# Learning a Binding Surface One Substitution at a Time

The surface covered here is a patchwork. Strands and loops bring basic and acidic side chains close together, with a few hydrophobic and aromatic residues between them. A binder has to match charge in some places and shape in others.

The target is a DUF1801 domain-containing protein from Actinomycetota, and the binder is a nanobody. Structures and outcomes alike are computed, with no experiment behind them. Each variant is compared with the incumbent, the best design so far. Residues are numbered sequentially along each chain, not by an antibody scheme.

Target sequence: MDFIERLDEPQRTEIRRVHDLITTVAPDLEVEAGEKIIGYGPYHYRYASGREGDAHLIGLAPRKGSISLYVSCTKDGAYLAESYVDRLPKASIGKSCVRFKRTSDLDLAILRELIAEAARLGPPYVATP

Starting binder sequence: QVQLVESGGGLVQAGGSLRLSCAASGSISGFPGYGWYRQAPGKQRELVAAIYLFGDIEYADSVKGRFTLSRDNAKNTVYLQMNSLKPEDTAVYYCNVGFARDYWGQGTQVTVSS

Modelled complex:
């Protein structure tokens, strides 16, 4: 995809590796790319308050010196990604964002598990605290 | 569908300031990512400043410390405060709102005279 091909190395290789993992694990998620982020699984949300918008189940952003993986899912009122803090120790995890420098810093089996669980849970329907 | 209208461009002397605005026709509170890009004649469009999900901000090195990105959700508007302007900041500035499904404004010209 053009988004990935325009990246400089080593980020192009790293982003492609994560992209391929996402599309392999969750092949039914529609993929779209903007200027900054690749999005997976677009959805529209509407809260009871009437506040609404568009989001993606998963997002992947190349950043200066790092990679941000966004996982919108919640489980039991908490961000799903935060439940992986102890199993992805070289990643910086906060709210829905998993940030890391390179894929070799991660256990990709654990990252695969996170992606699969996100695909199973689907979009959040309730605003998280 | 969100439509974006930029304003605040114009001619300014070096060392001066401008504030670019990008007004959205729909609510921008559902689009956590936004940014400003610029394109000078004969050059590729480049990132100036962007906010990603949950507020992480990235500035181009050439503007860091001089430009400030902000948003007013109540007014459905994003801003770029540009201080200490230089002739090399001359470009068309484009607003971009959203993250993967994103929207572009039409651009506003900024010209910085020496």
């Amino acid at each position: 995809m053009d988004f990935i091909e325009r990246l400089d190395e080593p980020q192009r290789t790293e982003i492609r590796r994560v992209h391929d993992l996402i599309t392999t694990v969750a092949p039914d998620l529609e993929v779209e790319a903007g200027e900054k982020i690749i999005g997976y699984g677009p959805y529209h949300y509407r809260y009871a308050s009437g506040r609404e918008g568009d989001a993606h189940l998963i997002g992947l952003a190349p950043r200066k010196g790092s990679i941000s993986l966004y996982v919108s899912c919640t489980k039991d009122g908490a961000y799903l990604a935060e439940s992986y803090v102890d199993r992805l120790p070289k990643a910086s995890i906060g709210k829905s964002c998993v940030r890391f420098k390179r894929t070799s810093d991660l256990d990709l089996a654990i990252l695969r598990e996170l992606i699969a669980e996100a695909a199973r849970l689907g979009p959040p329907y309730v605003a998280t605290p | 569908q969100v439509q974006l209208v930029e304003s605040g461009g114009g001619l300014v002397q070096a060392g001066g300031s401008l504030r670019l605005s990008c007004a959205a026709s729909g609510s921008i509170s559902g689009f956590p990512g936004y940014g400003w890009y610029r394109q000078a004649p004969g050059k590729q469009r480049e990132l100036v400043a962007a906010i990603y999900l949950f507020g992480d901000i990235e500035y181009a090195d050439s503007v860091k410390g001089r430009f400030t990105l902000s948003r007013d959700n109540a007014k459905n508007t994003v801003y770029l405060q540009m201080n200490s302007l230089k002739p090399e900041d001359t470009a068309v500035y484009y607003c971009n709102v959203g993250f993967a499904r994103d929207y572009w404004g039409q651009g506003t010209q900024v010209t910085v005279s020496s």

In the starting model, binder Y52, in CDR2, lies against target K36, A61 and R63, while binder D56 and E58 form salt bridges with R63. In CDR3, binder F99 sits against target I37 and H56, and binder R101 pairs with E32.

## Y52Q + A100S + D102H

Problem: One substitution falls in CDR2 and two in CDR3. Glutamine replaces an aromatic ring, serine adds a hydroxyl, and histidine replaces an acid. Does the variant beat the incumbent?

Solution: It is predicted to be strongly deleterious, so the starting design stays. Y52 packs against target K36, A61 and R63, A100 touches E32 and H56 and shares a backbone hydrogen bond with G34, and the D102 side chain hydrogen-bonds to the backbone of E35. The variant has no reliable modelled pose, so its new contacts are unknown. Losing the ring at 52 may contribute, but the three effects cannot be separated.

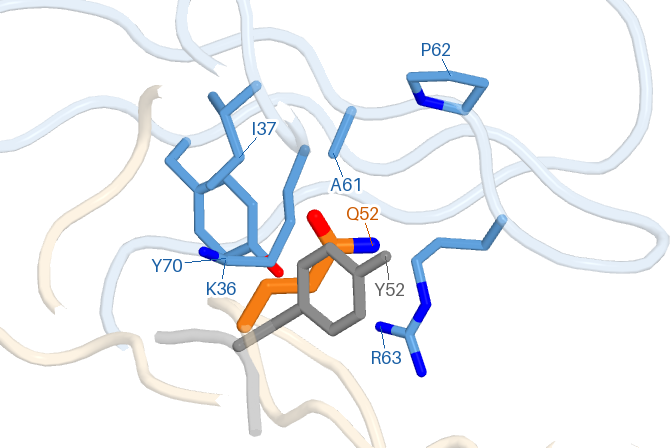
Y52Q near target K36, A61, R63 and Y70, with the old side chain gray, the new one orange and target residues blue; the variant is laid onto the earlier design's pose. Only one of the repeated predictions is pictured each time, with dashes for its possible hydrogen bonds; a bond that most other predictions lack is treated as absent in the text.

## G30R + F99R

Problem: Arginine enters twice, replacing a glycine in CDR1 and a phenylalanine in CDR3. Do two long, positive side chains improve the fit?

Solution: The variant is expected to hurt badly, and the incumbent is unchanged. G30 only grazes target Y45, whereas F99 packs on I37 and H56. No trustworthy pose shows where the arginines go. A plausible reason is that a charged chain is a poor substitute for a hydrophobic ring beside I37, though G30R may also matter.

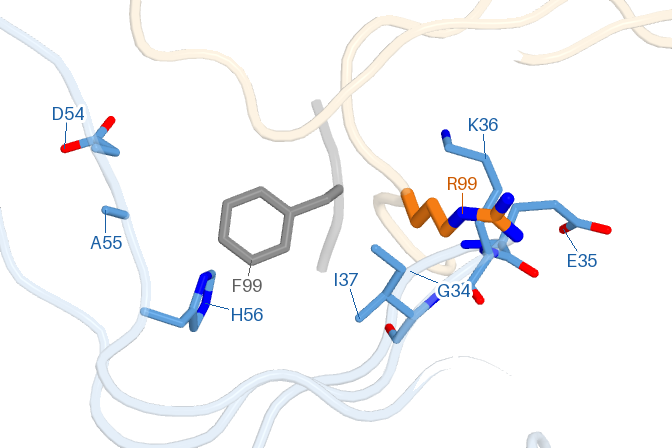
F99R near target I37, D54 and H56, laid onto the earlier design's pose.

## Y34K + F99N

Problem: A CDR1 tyrosine becomes lysine, and F99 becomes asparagine, which is small and polar. Is this gentler change at 99 tolerated?

Solution: The variant is expected to reduce affinity, and the starting design remains the incumbent. Y34 makes only slight contact with target K36, while F99 covers I37 and H56. The new contacts cannot be read with confidence. Asparagine probably cannot replace the hydrophobic cover of the ring, but Y34K could share the blame.

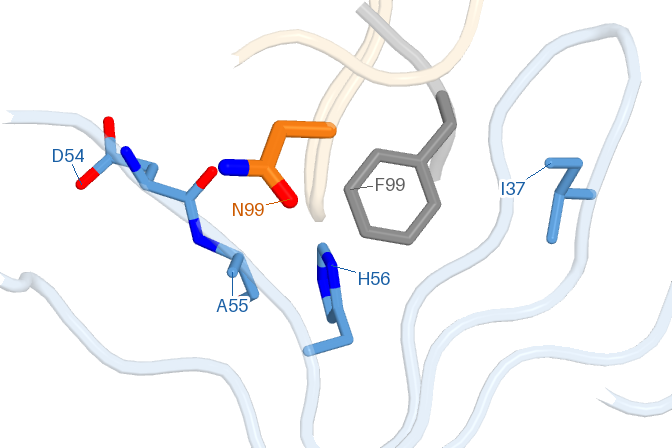
F99N near target I37, D54, A55 and H56, laid onto the earlier design's pose.

## A100G

Problem: This substitution removes a single methyl group from CDR3. Can so small a change matter?

Solution: It is predicted to be deleterious, and the incumbent stays. A100 packs on target E32 and H56, and its backbone hydrogen-bonds with the backbone of G34. With no dependable pose for the glycine version, the contacts do not settle whether lost packing is the cause.

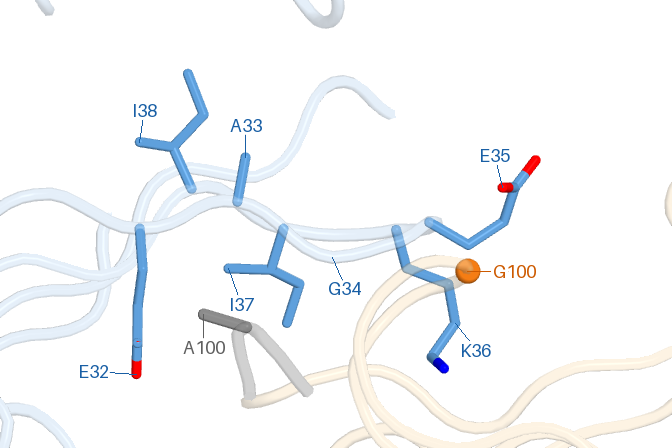
A100G near target E32, G34 and I37, laid onto the earlier design's pose.

## L53P

Problem: In CDR2, flexible leucine gives way to rigid proline. Does the loop gain or suffer?

Solution: The substitution is expected to enhance affinity by a large margin, so P53 is carried forward. L53 packs on target Y70; P53 keeps that contact and adds I37. Nearby, F54 now reaches C97 and F99 reaches G59, while the S27 side chain hydrogen-bonds to the backbone of E52. The backbone hydrogen bond from G98 to K36 disappears. The broader hydrophobic contact is a likely part of the gain.

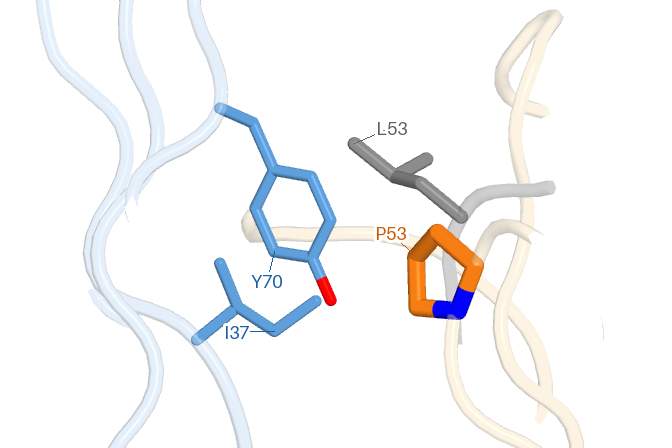
L53P beside target I37 and Y70.

## F54S + E58N + R101L

Problem: Two CDR2 residues and one CDR3 residue change together. The variant gives up an aromatic ring, a negative charge and a positive charge. Can the interface spare them?

Solution: It is predicted to be highly deleterious, and the P53 design remains the incumbent. F54 packs on target Y70, K95 and C97, E58 forms a salt bridge with R63, and R101 forms salt bridges with E32 and D54. The variant's own pose is too uncertain to interpret. Neither asparagine nor leucine carries a charge, so the lost salt bridges offer a reasonable explanation, with no way to rank the three substitutions.

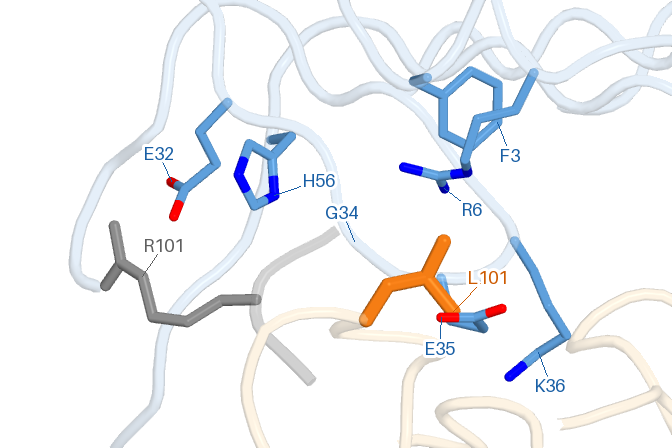
R101L near target E32, E35 and H56, laid onto the earlier design's pose.

## F54M

Problem: Methionine is hydrophobic and sizeable, like phenylalanine, but has no ring. Is it an adequate stand-in in CDR2?

Solution: It is expected to hurt severely, and F54 stays. The phenylalanine packs on target Y70, K95 and C97. Since the methionine version yields no reliable pose, the contacts leave the size of this loss unexplained.

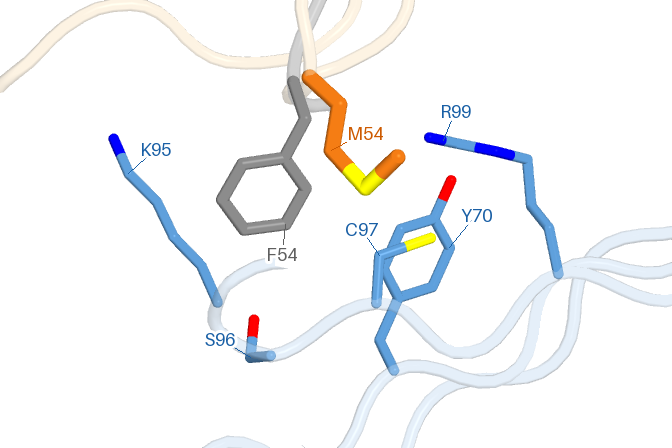
F54M near target Y70, K95, C97 and R99, laid onto the earlier design's pose.

## P32M + G33V + Y52F

Problem: CDR1 gains two larger hydrophobic side chains, and the tyrosine at 52 loses its hydroxyl but keeps its ring. What does the combination do?

Solution: It is predicted to be beneficial, and all three substitutions join the incumbent. M32, like P32, has no steady target contact. V33 packs on target K36 and I37, where G33 made only slight contact. F52 still covers K36 and R63 but loses A61. P53 also gives up I37, while binder K64 is no longer close to the like-charged target K64. The added contact from V33 may help, but the gain belongs to the set.

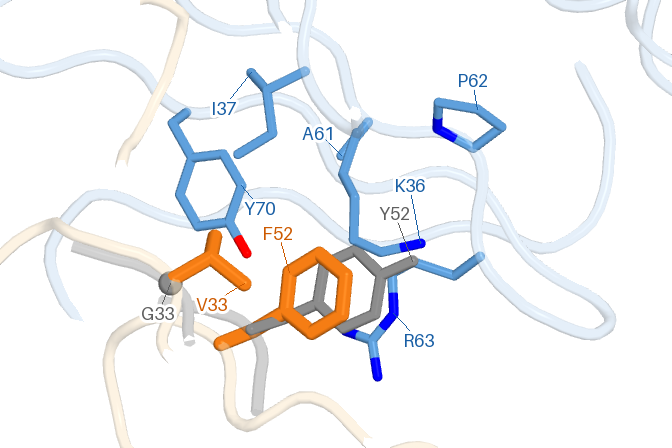
G33V and Y52F near target K36, I37, A61 and R63.

## I28D + F54D

Problem: Two hydrophobic residues, one in CDR1 and one in CDR2, both become aspartate. Methionine has already failed to improve on F54. Can a negative charge do better?

Solution: The variant is expected to help, and both aspartates are carried forward. I28 merely brushes target Y45; D28 hydrogen-bonds to Y45, forms a salt bridge with R51 and shares a backbone hydrogen bond with E52. F54 gives up its packing on Y70, K95, S96 and C97, and D54 forms salt bridges with R63 and R99 instead. Acids facing arginines suit the chemistry, though neither substitution's share is known.

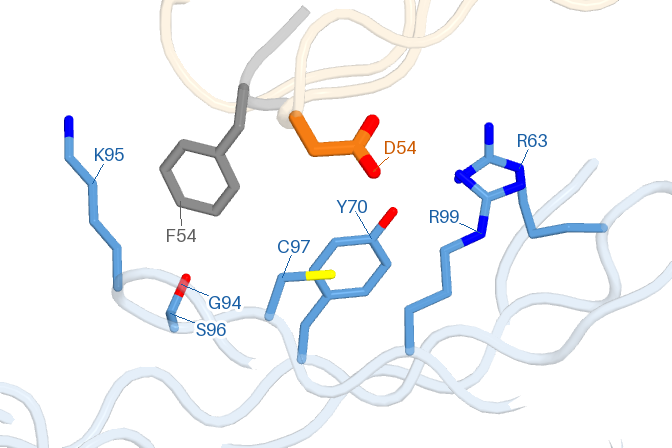
F54D near target R63, Y70, K95 and R99.

## G98F

Problem: A CDR3 glycine with no steady target contact becomes a large aromatic residue. Does filling the space pay off?

Solution: It is predicted to be severely deleterious, so G98 stays. F98 does pack on target A33, G34, I37 and H56, but the pose shifts. D28 loses its packing on Y45 and its backbone hydrogen bond with E52, and A50 leaves K36. The bulky ring probably disturbs the established fit, which would explain why added contacts bring no predicted gain.

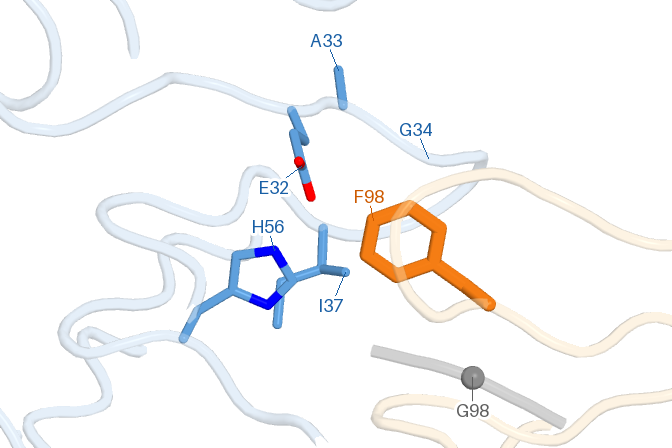
G98F near target E32, A33, G34, I37 and H56.

## F99L

Problem: Leucine keeps position 99 hydrophobic but removes the ring. Is greasiness enough?

Solution: The substitution is expected to reduce affinity greatly, and F99 is retained. The phenylalanine packs on target I37, H56, G59 and Y70, while leucine makes only faint contact with G34, I37, A55 and H56. The backbone hydrogen bond between A100 and G34 is also lost. Leucine's smaller, non-aromatic side chain likely covers this patch poorly.

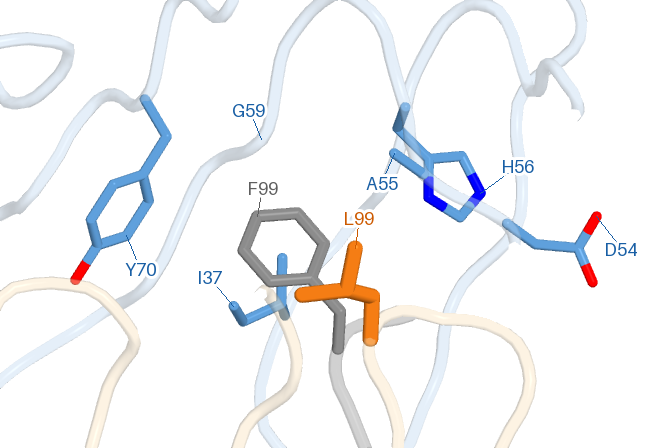
F99L near target I37, H56, G59 and Y70.

## F52Y + A100G

Problem: The hydroxyl returns at 52 while the methyl at 100 is removed. Does the pair shift the balance?

Solution: It is predicted to be neutral, so the incumbent keeps F52 and A100. Y52 packs on target K36 and R63 just as F52 does. G100 loses the contacts with E32 and H56 but keeps the backbone hydrogen bond with G34. Elsewhere, E58 gains a salt bridge with K36 while P53 loses Y70. These mixed changes are consistent with little net effect.

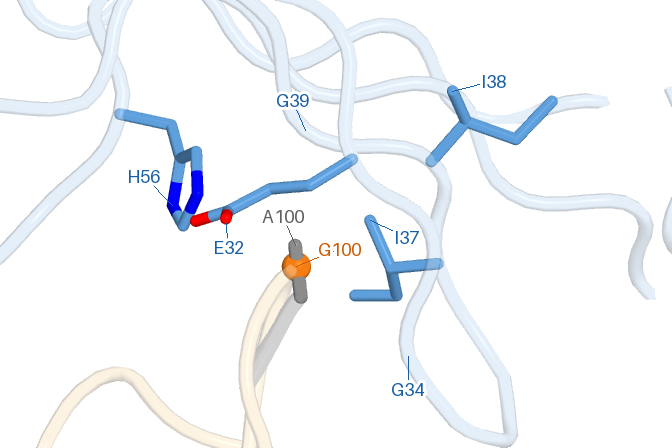
A100G near target E32, G34, I37 and H56.

## G30A + G98F

Problem: A small CDR1 substitution now accompanies phenylalanine at 98. Does the new partner change the result?

Solution: The variant is expected to hurt badly, and both glycines stay. A30 barely meets target Y45. F98 packs on E32, A33, G34, I37 and H56, but the pose moves again, and F31 trades Y70 for Y45. G98F is strongly unfavorable alone, so its bulk is the likelier problem; the role of G30A remains unisolated.

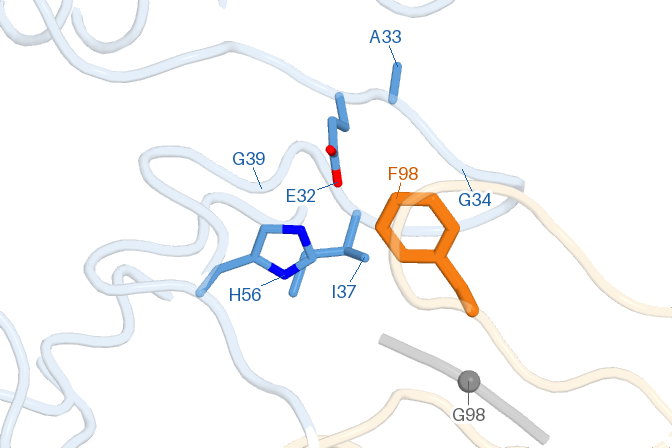
G98F near target E32, A33, G34, I37 and H56.

## D28I + G98F + A100G

Problem: CDR1 returns to isoleucine at 28, while CDR3 takes phenylalanine at 98 and glycine at 100. Can this combination work?

Solution: It is predicted to be very deleterious, and the incumbent holds. I28 has none of D28's steady contacts with target Y45, R51 and E52. F98 packs on E32, A33, G34, I37 and H56 in a shifted pose, while G100 loses its backbone hydrogen bond with G34. D54 also loses its salt bridge with R63. The ring at 98 again probably disrupts the fit, but the other two substitutions may add to the harm.

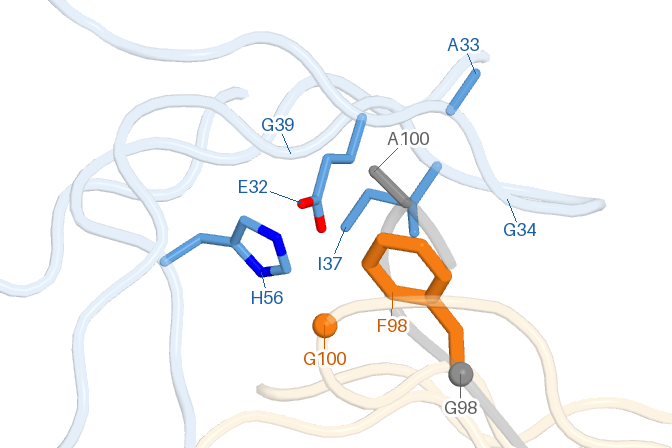
A100G and G98F near target E32, G34, I37 and H56, with the old binder laid onto the new pose.

## A100G on the updated incumbent

Problem: The methyl deletion was unfavorable in the starting design. Does it behave the same way in this changed background?

Solution: Here it is expected to be neutral, and A100 stays. G100 gives up packing on target E32 and H56 but preserves the backbone hydrogen bond with G34. E58 gains a salt bridge with K36, while D61 loses one with K64. Offsetting changes may explain the result; the contrast with the starting design suggests that context matters.

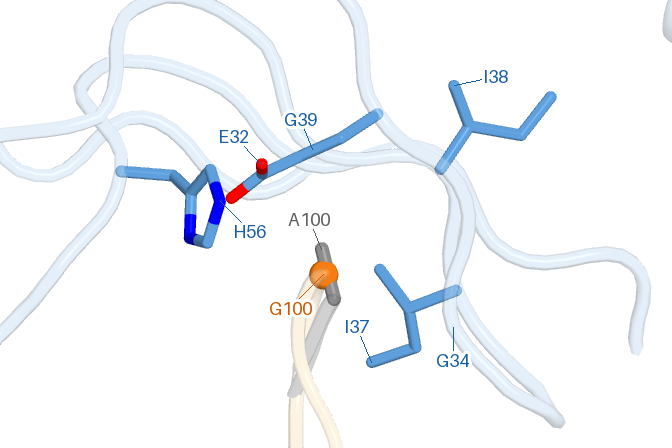
A100G near target E32, G34, I37 and H56.

## The best design and what this target wants

The final incumbent carries I28D + P32M + G33V + Y52F + L53P + F54D and is predicted to be far better than the starting design.

Final binder sequence: QVQLVESGGGLVQAGGSLRLSCAASGSDSGFMVYGWYRQAPGKQRELVAAIFPDGDIEYADSVKGRFTLSRDNAKNTVYLQMNSLKPEDTAVYYCNVGFARDYWGQGTQVTVSS

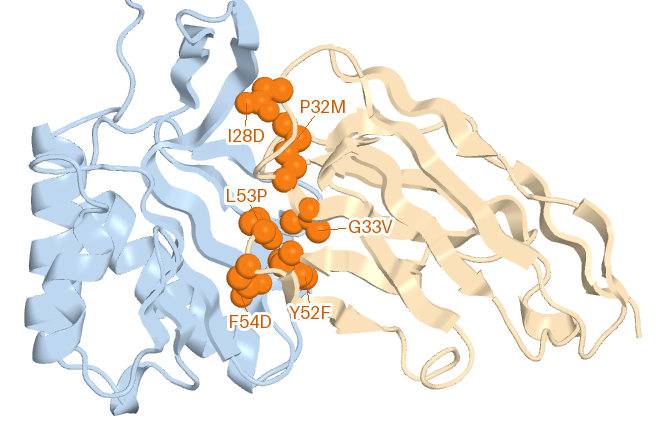
The whole final complex, with the target pale blue, the binder pale orange and the side chains that differ from the start shown as orange spheres.

The predictions favor a binder that matches the target's charges around a hydrophobic center. Near target R51, R63 and R99, they favor acids: D28, D54, D56 and E58 all form salt bridges in the final model. The benefit of D28 and D54 is known only for the pair, and methionine at 54 fares badly in the earlier background. On the acidic side, R101 pairs with target E32; its replacement by leucine was tested only alongside other losses.

Position 99 calls for phenylalanine, which covers target I37, H56, G59 and Y70. Leucine alone is strongly unfavorable, and arginine and asparagine appear only in losing combinations. Position 52 seems to want an aromatic ring over K36 and R63, with tyrosine and phenylalanine looking similar. Proline at 53 has the clearest support among the substitutions carried forward, because it was tested alone.

Position 98 should stay glycine: phenylalanine is strongly unfavorable alone and in both combinations. Position 100 should stay small, with alanine the safer choice, since glycine is unfavorable in one background and neutral in another. The broader caution is to avoid judging a substitution by the contacts it adds without asking what the rest of the interface loses.